# Reviewing a minibinder against a Dermabacter HicA toxin

The surface covered by this 92-residue minibinder ran across the target's β-strands and neighbouring loops to the side of a helix. It combined arginine, lysine and histidine side chains with an exposed isoleucine. The target was a HicA family toxin from a type II toxin-antitoxin system of Dermabacter.

Target sequence: MVKPLKYRDAAKVLRARGWRHDSTRGSHEKWKHPLNPSPIILPAHPEISPGVIRSIARTLGSQAPKEWR

Starting binder: DDYLWEIVELLMGITERNFERNFERRYEAFRRFFRRRGVEISRRIVRKILRYRVEVFPGNSDRFIDLFLEALGNYETYGDSLEAFLEEARRQ

In silico complex, binder last:
């Protein structure tokens, strides 16, 4: 039931939570956090699909915005 | 751990020509990723995923990776979800 999110908004949340872009392959970005061993993969598309947002929220755990859950 | 990124990389590099030669290496990457999440993914399912990637998206790995990531995010049990994903995708 999560709505699509714009890339810019998703990236803003990640940066605010201490995640940083690490590397890119094609249109897919690896983001890392120094305290979380599991990287996040963020597609560099204007909009991020609900399934991908749900996966990112799972990795963020309690740091995920309520609207992502 | 970089297991999911490893899968992204192997999906970028797979071709019809290198399919069988590299299958065991690619299967082991999938097995490692899914075992970390409590799932024992079968060779049969991994072969279906890779065949779909090569046959339906032969020059468009970014699109397939988008679909794969979405499937992972949408399903609670990866084994059942990935098999259903493959069955739906074969119809398209």
């Amino acid at each position: 039931m999560v709505k699509p999110l714009k890339y810019r908004d998703a990236a803003k949340v990640l940066r605010a939570r201490g995640w940083r872009h690490d590397s890119t392959r094609g249109s897919h970005e690896k983001w890392k956090h120094p305290l979380n061993p599991s990287p996040i993969i963020l597609p560099a598309h204007p909009e991020i699909s609900p399934g991908v947002i749900r996966s990112i929220a799972r990795t963020l755990g309690s740091q995920a915005p309520k609207e992502w859950r | 751990d970089d297991y999911l990124w490893e899968i992204v990389e192997l999906l970028m590099g797979i071709t019809e020509r290198n399919f069988e030669r590299n299958f065991e290496r690619r299967y082991e990457a999938f097995r490692r990723f899914f075992r970390r999440r409590g799932v024992e993914i079968s060779r049969r399912i991994v072969r279906k995923i890779l065949r779909y990637r090569v046959e339906v998206f032969p020059g468009n790995s970014d699109r397939f990776i988008d679909l794969f990531l979405e499937a992972l995010g949408n399903y609670e049990t990866y084994g059942d979800s990935l098999e259903a994903f493959l069955e739906e995708a074969r119809r398209q």

Binder helix 1 lay along the strands, where its Trp5 touched the target's Thr24, Arg25, His28, Glu29, Lys30 and Ile41. Binder helix 4 stretched from the target's Ser27 to Arg54 and Arg58.

All structures here were computed, and every effect on binding came from a model's assessment of the interface, with nothing measured. Each candidate was compared with the parent sequence, meaning the best design up to that point.

## 1. Asp66Lys

Asp66, in binder helix 4, hydrogen-bonded to the target's His28 and His45 and rested against the latter. With lysine there, the candidate was expected to be a much weaker binder, and it could not be placed reliably on the target. A compact carboxylate can accept hydrogen bonds from histidines, a role that the long, positive lysine probably could not fill.

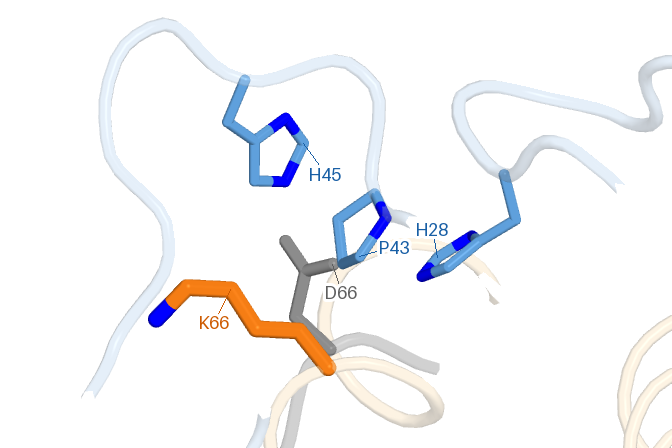
Asp66Lys near target His28, Pro43 and His45, with the old side chain in gray, the new one in orange and target residues in blue. The close-ups each come from a single predicted structure, whose polar contacts are dashed; the discussion ignores those that don't recur across predictions.

## 2. Ile65Phe

The neighbouring binder residue, Ile65, leaned on the target's His28. Phenylalanine was predicted to diminish binding and left the docking uncertain. Both side chains are hydrophobic, so the size and rigidity of the ring were the likelier problem.

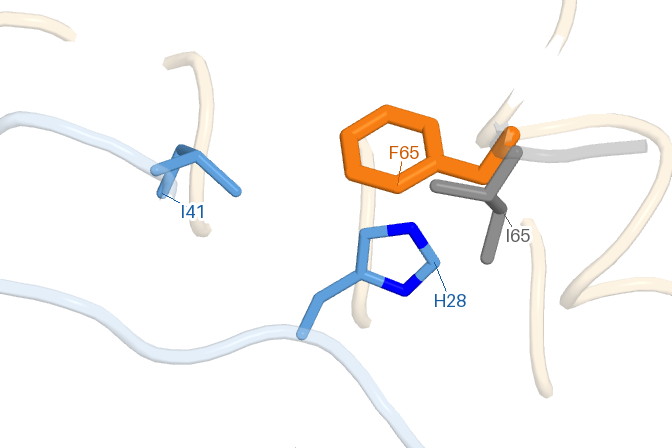
Ile65Phe with target His28 and Ile41.

## 3. Glu9Arg

In binder helix 1, Glu9 lay against the target's Arg25 and formed a salt bridge with it. Reversing the charge was predicted to diminish binding sharply. No dependable arrangement of the complex emerged, plausibly because an attractive pair had become two repelling arginines.

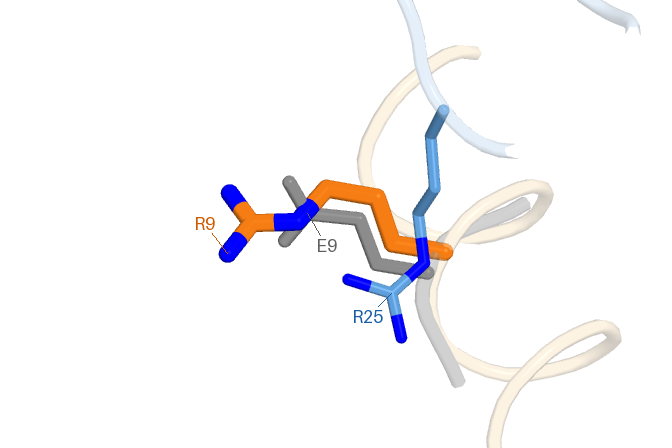
Glu9Arg beside target Arg25.

## 4. Met12Asp

One helical turn along, the binder's Met12 only grazed the target's Arg25 and Gly26. The aspartate candidate was expected to be a stronger binder and became the parent sequence. Asp12 settled against Arg25 in a salt bridge, while binder Val8 gained contact with target Ile41. The likely benefit was that a loosely used hydrophobic side chain gave way to one complementing the nearby charge.

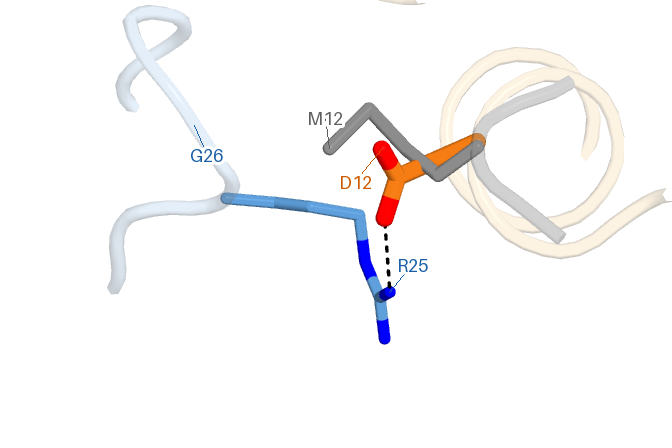
Met12Asp with target Arg25 and Gly26.

## 5. Asp2Ser

In the new parent sequence, Asp2 at the start of helix 1 touched the target's Ser38. Serine made for a weaker expected binder. It merely brushed the target loop from Pro37 to Pro39, and a new salt bridge between binder Glu76 and target Arg58 did not compensate. Losing the negative charge may have mattered, since aspartate suits both the start of a helix and a basic partner.

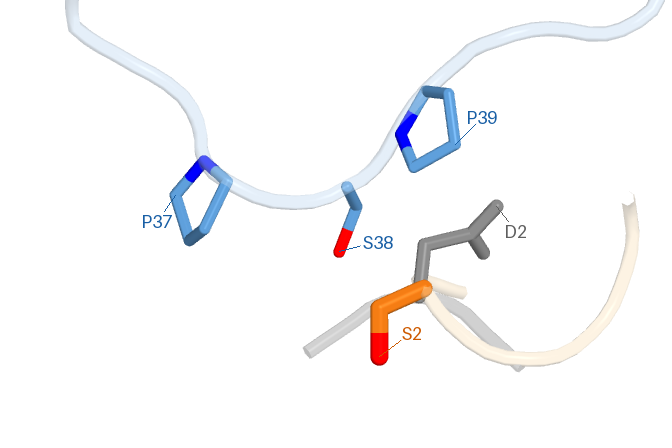
Asp2Ser alongside target Pro37, Ser38 and Pro39.

## 6. Val8Leu

Val8, in binder helix 1, sat against the target's Ile41. Enlarging it to leucine was predicted to diminish binding. Leu8 touched the same residue, so the contacts offered no clear explanation, though the longer side chain may have fitted less well.

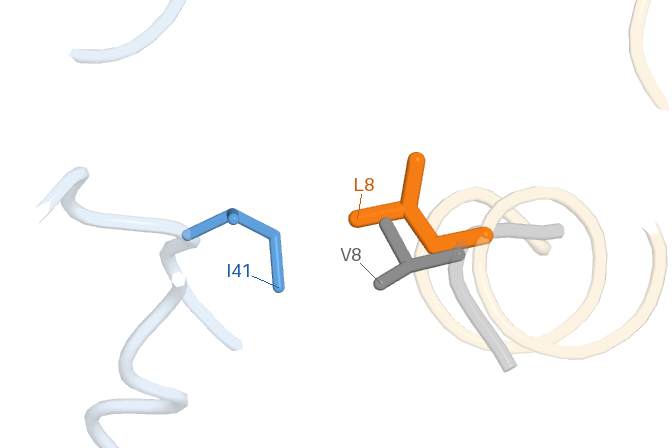
Val8Leu next to target Ile41.

## 7. Arg17Glu/Arg63Glu

Neither Arg17 in binder helix 2 nor Arg63 in helix 4 had a lasting contact with the target. Reversing both charges gave a candidate expected to be a far weaker binder. The glutamates also stayed clear of the target, and binder Glu76 again paired with target Arg58. The contacts did not account for the loss, but adding negative charge away from the interface evidently brought no automatic benefit.

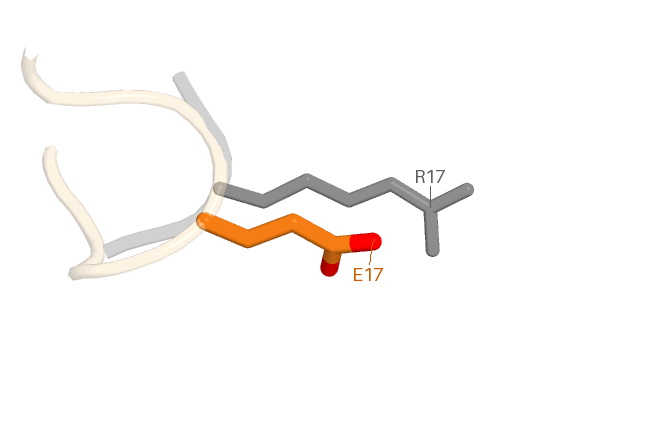
Arg17Glu, with no target residue close enough to be drawn.

## 8. Leu69Ala/Asn74Ser

In binder helix 4, Leu69 now only skimmed the target's His28, Ile41 and Val52, while Asn74 hydrogen-bonded to target Arg54. Shortening both was predicted to diminish binding greatly, and the binder had no reliable placement. Reduced hydrophobic cover, a hydrogen bond put out of reach, or both could have been responsible.

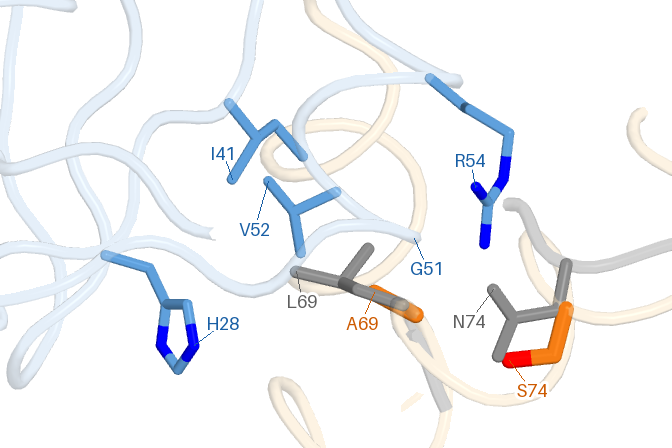
Leu69Ala/Asn74Ser laid onto the earlier design's pose, with target His28, Ile41, Gly51, Val52 and Arg54.

## 9. Glu9Leu/Asp62Ile

Binder Glu9 rested on the target's Arg25. Asp62, in helix 4, fitted against target Gly26, Ser27 and His28, hydrogen-bonding to both the backbone and side chain of Ser27. A much weaker binder was expected from this pair of replacements, and the model found no convincing complex. Isoleucine cannot make those side-chain hydrogen bonds and leucine cannot complement arginine's charge, but their separate costs remained unknown.

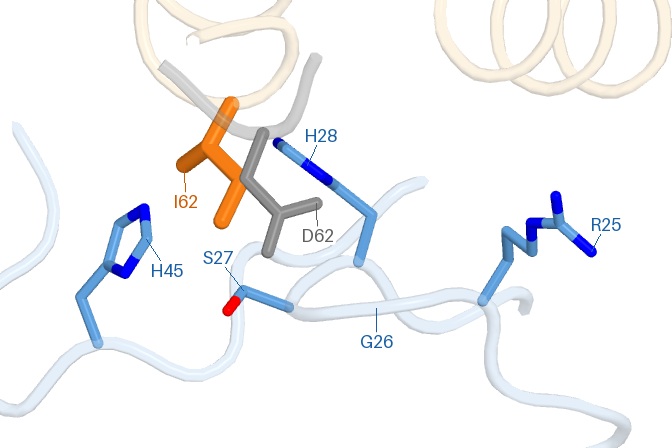
Asp62Ile with target Arg25, Gly26, Ser27, His28 and His45.

## 10. Ser61Val/Ser81Ala

Ser61 in binder helix 4 and Ser81 in helix 5 both lacked a persistent target contact. Replacing them together was predicted to boost binding greatly, and this candidate became the parent sequence, carrying Asp12 with it.

Neither new residue engaged the target, yet the interface shifted. Binder Val8 moved from target Ile41 to His28, Leu69 settled on Ile41, and Glu70 met target Ser49. Binder Glu9 and Asp62 eased away from target Arg25 and Gly26, respectively. Alanine favors helices more than serine does and valine can improve internal packing, so the pair may have steadied the binder's fold. Neither was tested alone.

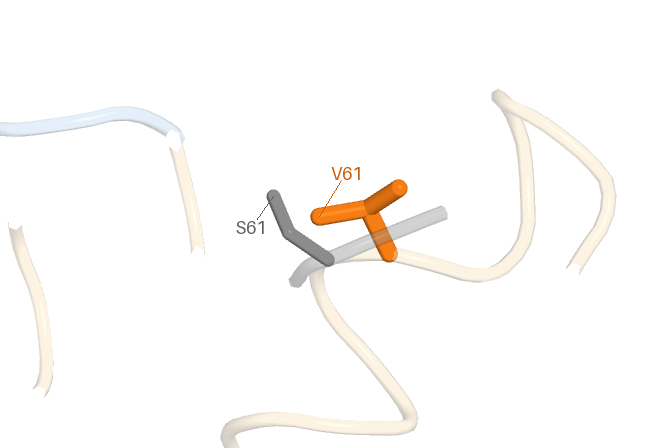
Ser61Val, which had no target residue near enough to show.

## 11. Asp12Ser/Asp66Lys

These replacements involved the binder's Asp12, salt-bridged to target Arg25, and Asp66, hydrogen-bonded to target His28 and His45. The candidate was expected to be a far weaker binder and lacked a trustworthy docked position. Lys66 alone had already been very damaging in an earlier parent sequence, so the result said little about Ser12.

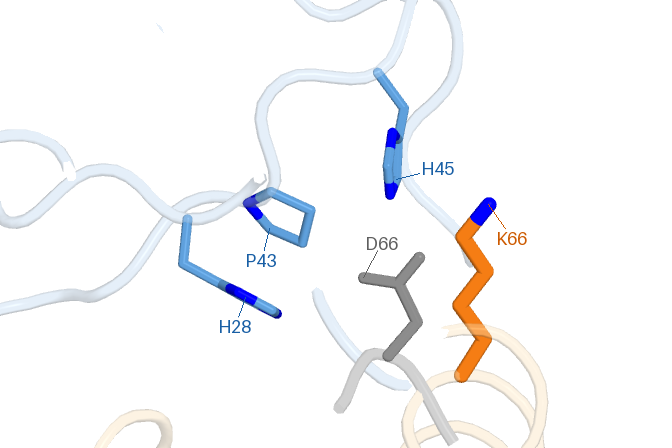
Asp66Lys among target His28, Pro43 and His45.

## 12. Asp66Leu

Here the binder's histidine-bonding Asp66 was exchanged for an uncharged residue of similar length. Leucine was predicted to diminish binding severely. It still touched target His45 but hydrogen-bonded to neither histidine. Binder Val8 slipped from target His28 to Ile41, and new contacts from binder Asp2 and Tyr75 did not offset the loss. Together with the lysine result, this suggested that the site needed hydrogen-bond acceptors and that filling the space was insufficient.

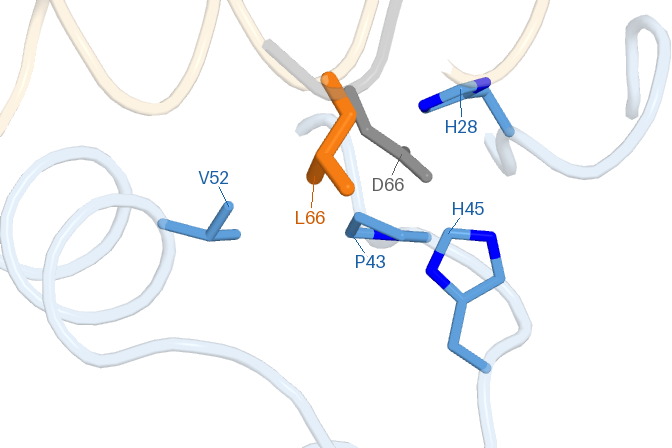
Asp66Leu with target His28, Pro43, His45 and Val52.

## 13. Glu9Asp

By this stage the binder's Glu9 made only glancing contact with target Arg25. Shortening it to aspartate was predicted to diminish binding substantially. Asp9 gained a salt bridge to Arg25, but binder Asp12 lost its own. Binder Val8 also reached target Ile41, and the Tyr75 backbone bonded to target Arg58. The two aspartates may have competed for one arginine, and aspartate is less favorable in a helix than glutamate. Charge alone did not seem to satisfy this position.

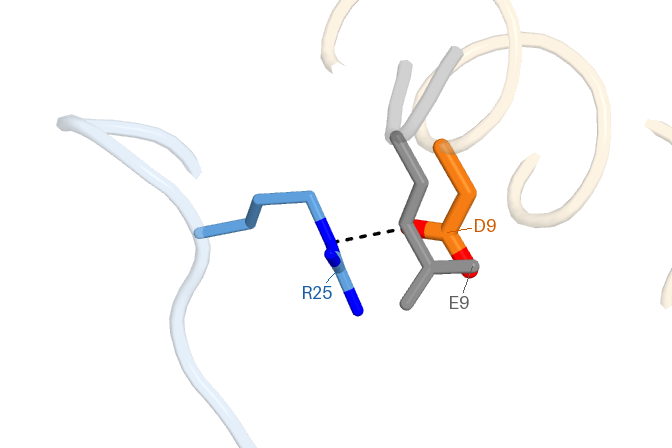
Glu9Asp next to target Arg25.

## 14. Asp2Trp

In this parent sequence, Asp2 was in faint contact with the target's Lys30, Pro37 and Pro39. The tryptophan candidate was expected to be a weaker binder, even though its ring lay against both prolines. As with serine, giving up the aspartate may have cost more than the replacement offered.

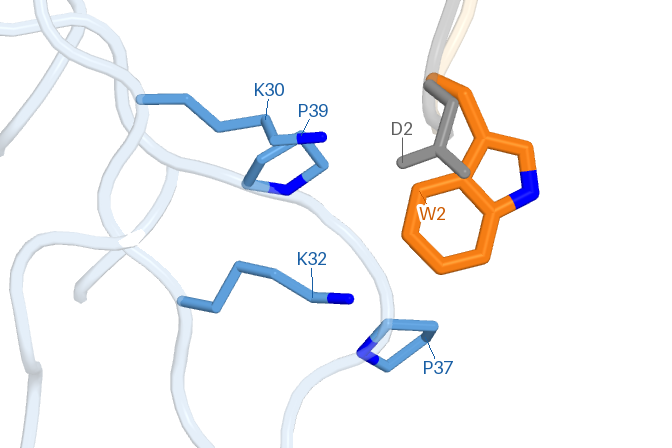
Asp2Trp near target Lys30, Lys32, Pro37 and Pro39.

## 15. Asp1Lys/Leu69Phe

The binder's terminal Asp1 lightly touched target Pro37, Ser38 and Pro39, while Leu69 sat on target Ile41. Together the replacements were predicted to diminish binding by a wide margin. Neither new side chain held a target contact, and binder Val8 and Glu70 lost touch with target His28 and Ser49, respectively. The ring may have been a poor fit, although a contribution from the charge reversal could not be excluded.

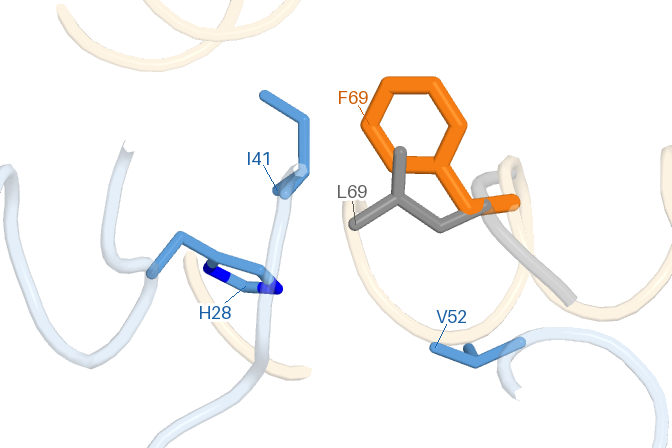
Leu69Phe with target His28, Ile41 and Val52.

## 16. Leu69Glu

This candidate changed only Leu69, the binder's helix 4 contact with target Ile41. A far weaker binder was expected. Glu69 hovered near Ile41, Pro43, Val52 and their neighbours on the target without packing firmly. Some contacts appeared elsewhere, but binder Val8, Glu70 and Gly73 lost theirs with target His28, Ser49 and Ser55, respectively. A carboxylate was probably costly to bury against this largely hydrophobic patch.

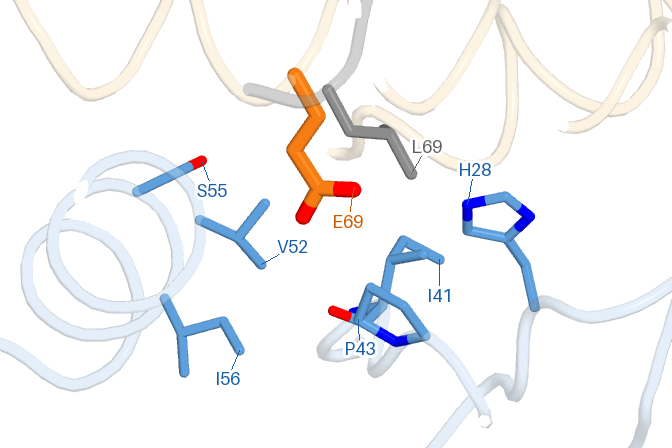
Leu69Glu amid target His28, Ile41, Pro43, Val52, Ser55 and Ile56.

## 17. Leu72Ile

Leu72, in binder helix 4, hydrogen-bonded through its backbone to target Arg58. Its isomer isoleucine was predicted to diminish binding. That bond survived and binder Asp2 reached target Ser38, but binder Trp5 lost contact with target Thr24 and Gly73 lost its backbone bond to target Ser55. Branching closer to the backbone may have nudged the helix out of position.

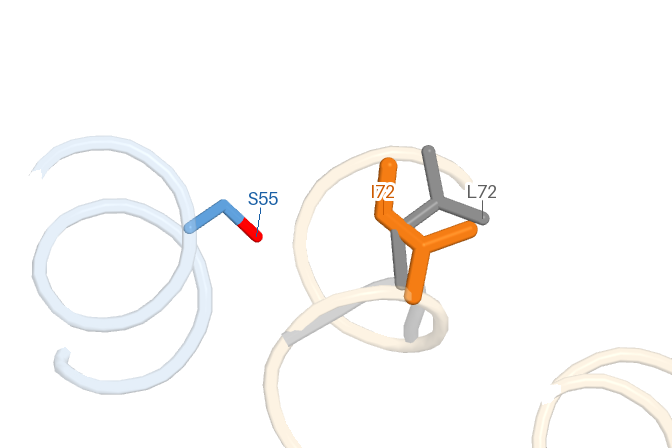
Leu72Ile beside target Ser55.

## 18. Glu70Lys/Leu72Phe

Binder Glu70 rested against target Ser49, and Leu72 made its backbone bond to target Arg58. The double replacement was expected to yield a much weaker binder, with no dependable placement on the target. A positive charge facing a basic surface or a bulky ring could each have interfered, and the candidate did not distinguish them.

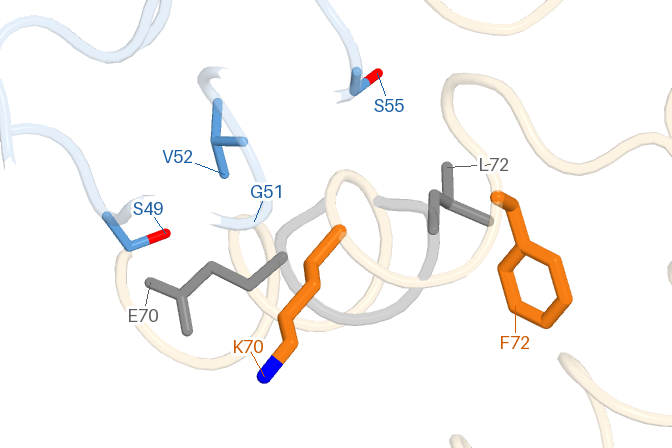
Glu70Lys/Leu72Phe with target Ser49, Gly51, Val52 and Ser55.

## What the predictions favored

The best design was candidate 10, carrying Met12Asp/Ser61Val/Ser81Ala. It was expected to be a far stronger binder than the starting design, and its interface was modelled with confidence.

Final binder: DDYLWEIVELLDGITERNFERNFERRYEAFRRFFRRRGVEISRRIVRKILRYRVEVFPGNVDRFIDLFLEALGNYETYGDALEAFLEEARRQ

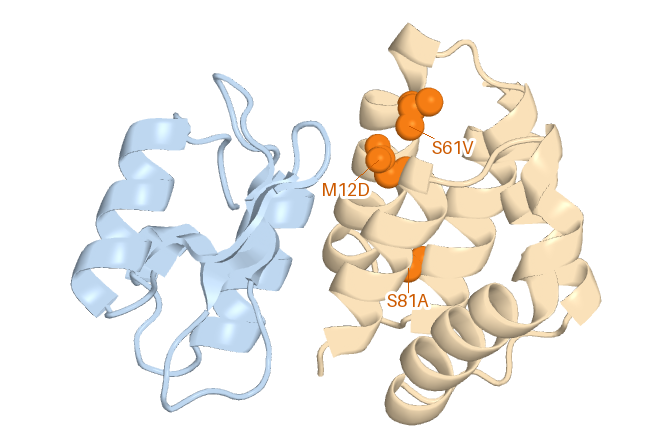
The final complex, with the target in pale blue, the binder in pale orange and the side chains that differ from the start as orange spheres.

The predictions favored a hydrophobic centre over the target's His28 and Ile41, supplied by binder Leu4, Trp5, Val8, Ile65 and Leu69. Leu4 and Trp5 were never varied. Larger side chains at binder positions 8 and 65 fared worse, as did a charge at 69.

Around that centre, they favored precisely placed acids: binder Asp12 for target Arg25, with Glu9 retained nearby, and Asp66 for target His28 and His45. Binder Asp62 bonded to target Ser27, though it was never replaced alone. At the target helix, the preferred design used binder Glu70 against Ser49, Asn74 against Arg54, and the backbones of Leu72 and Gly73 against Arg54, Ser55 and Arg58. Away from the interface, binder Val61 and Ala81 were favored as a pair.

The changes to avoid, on these predictions, were positive charges facing the target's Arg25 or histidines, removal of the binder's Asp66 or Asp2, and even the conservative swaps Glu9Asp and Leu72Ile. An added contact or salt bridge was a poor guide by itself, since several candidates gained one and were still expected to be weaker binders.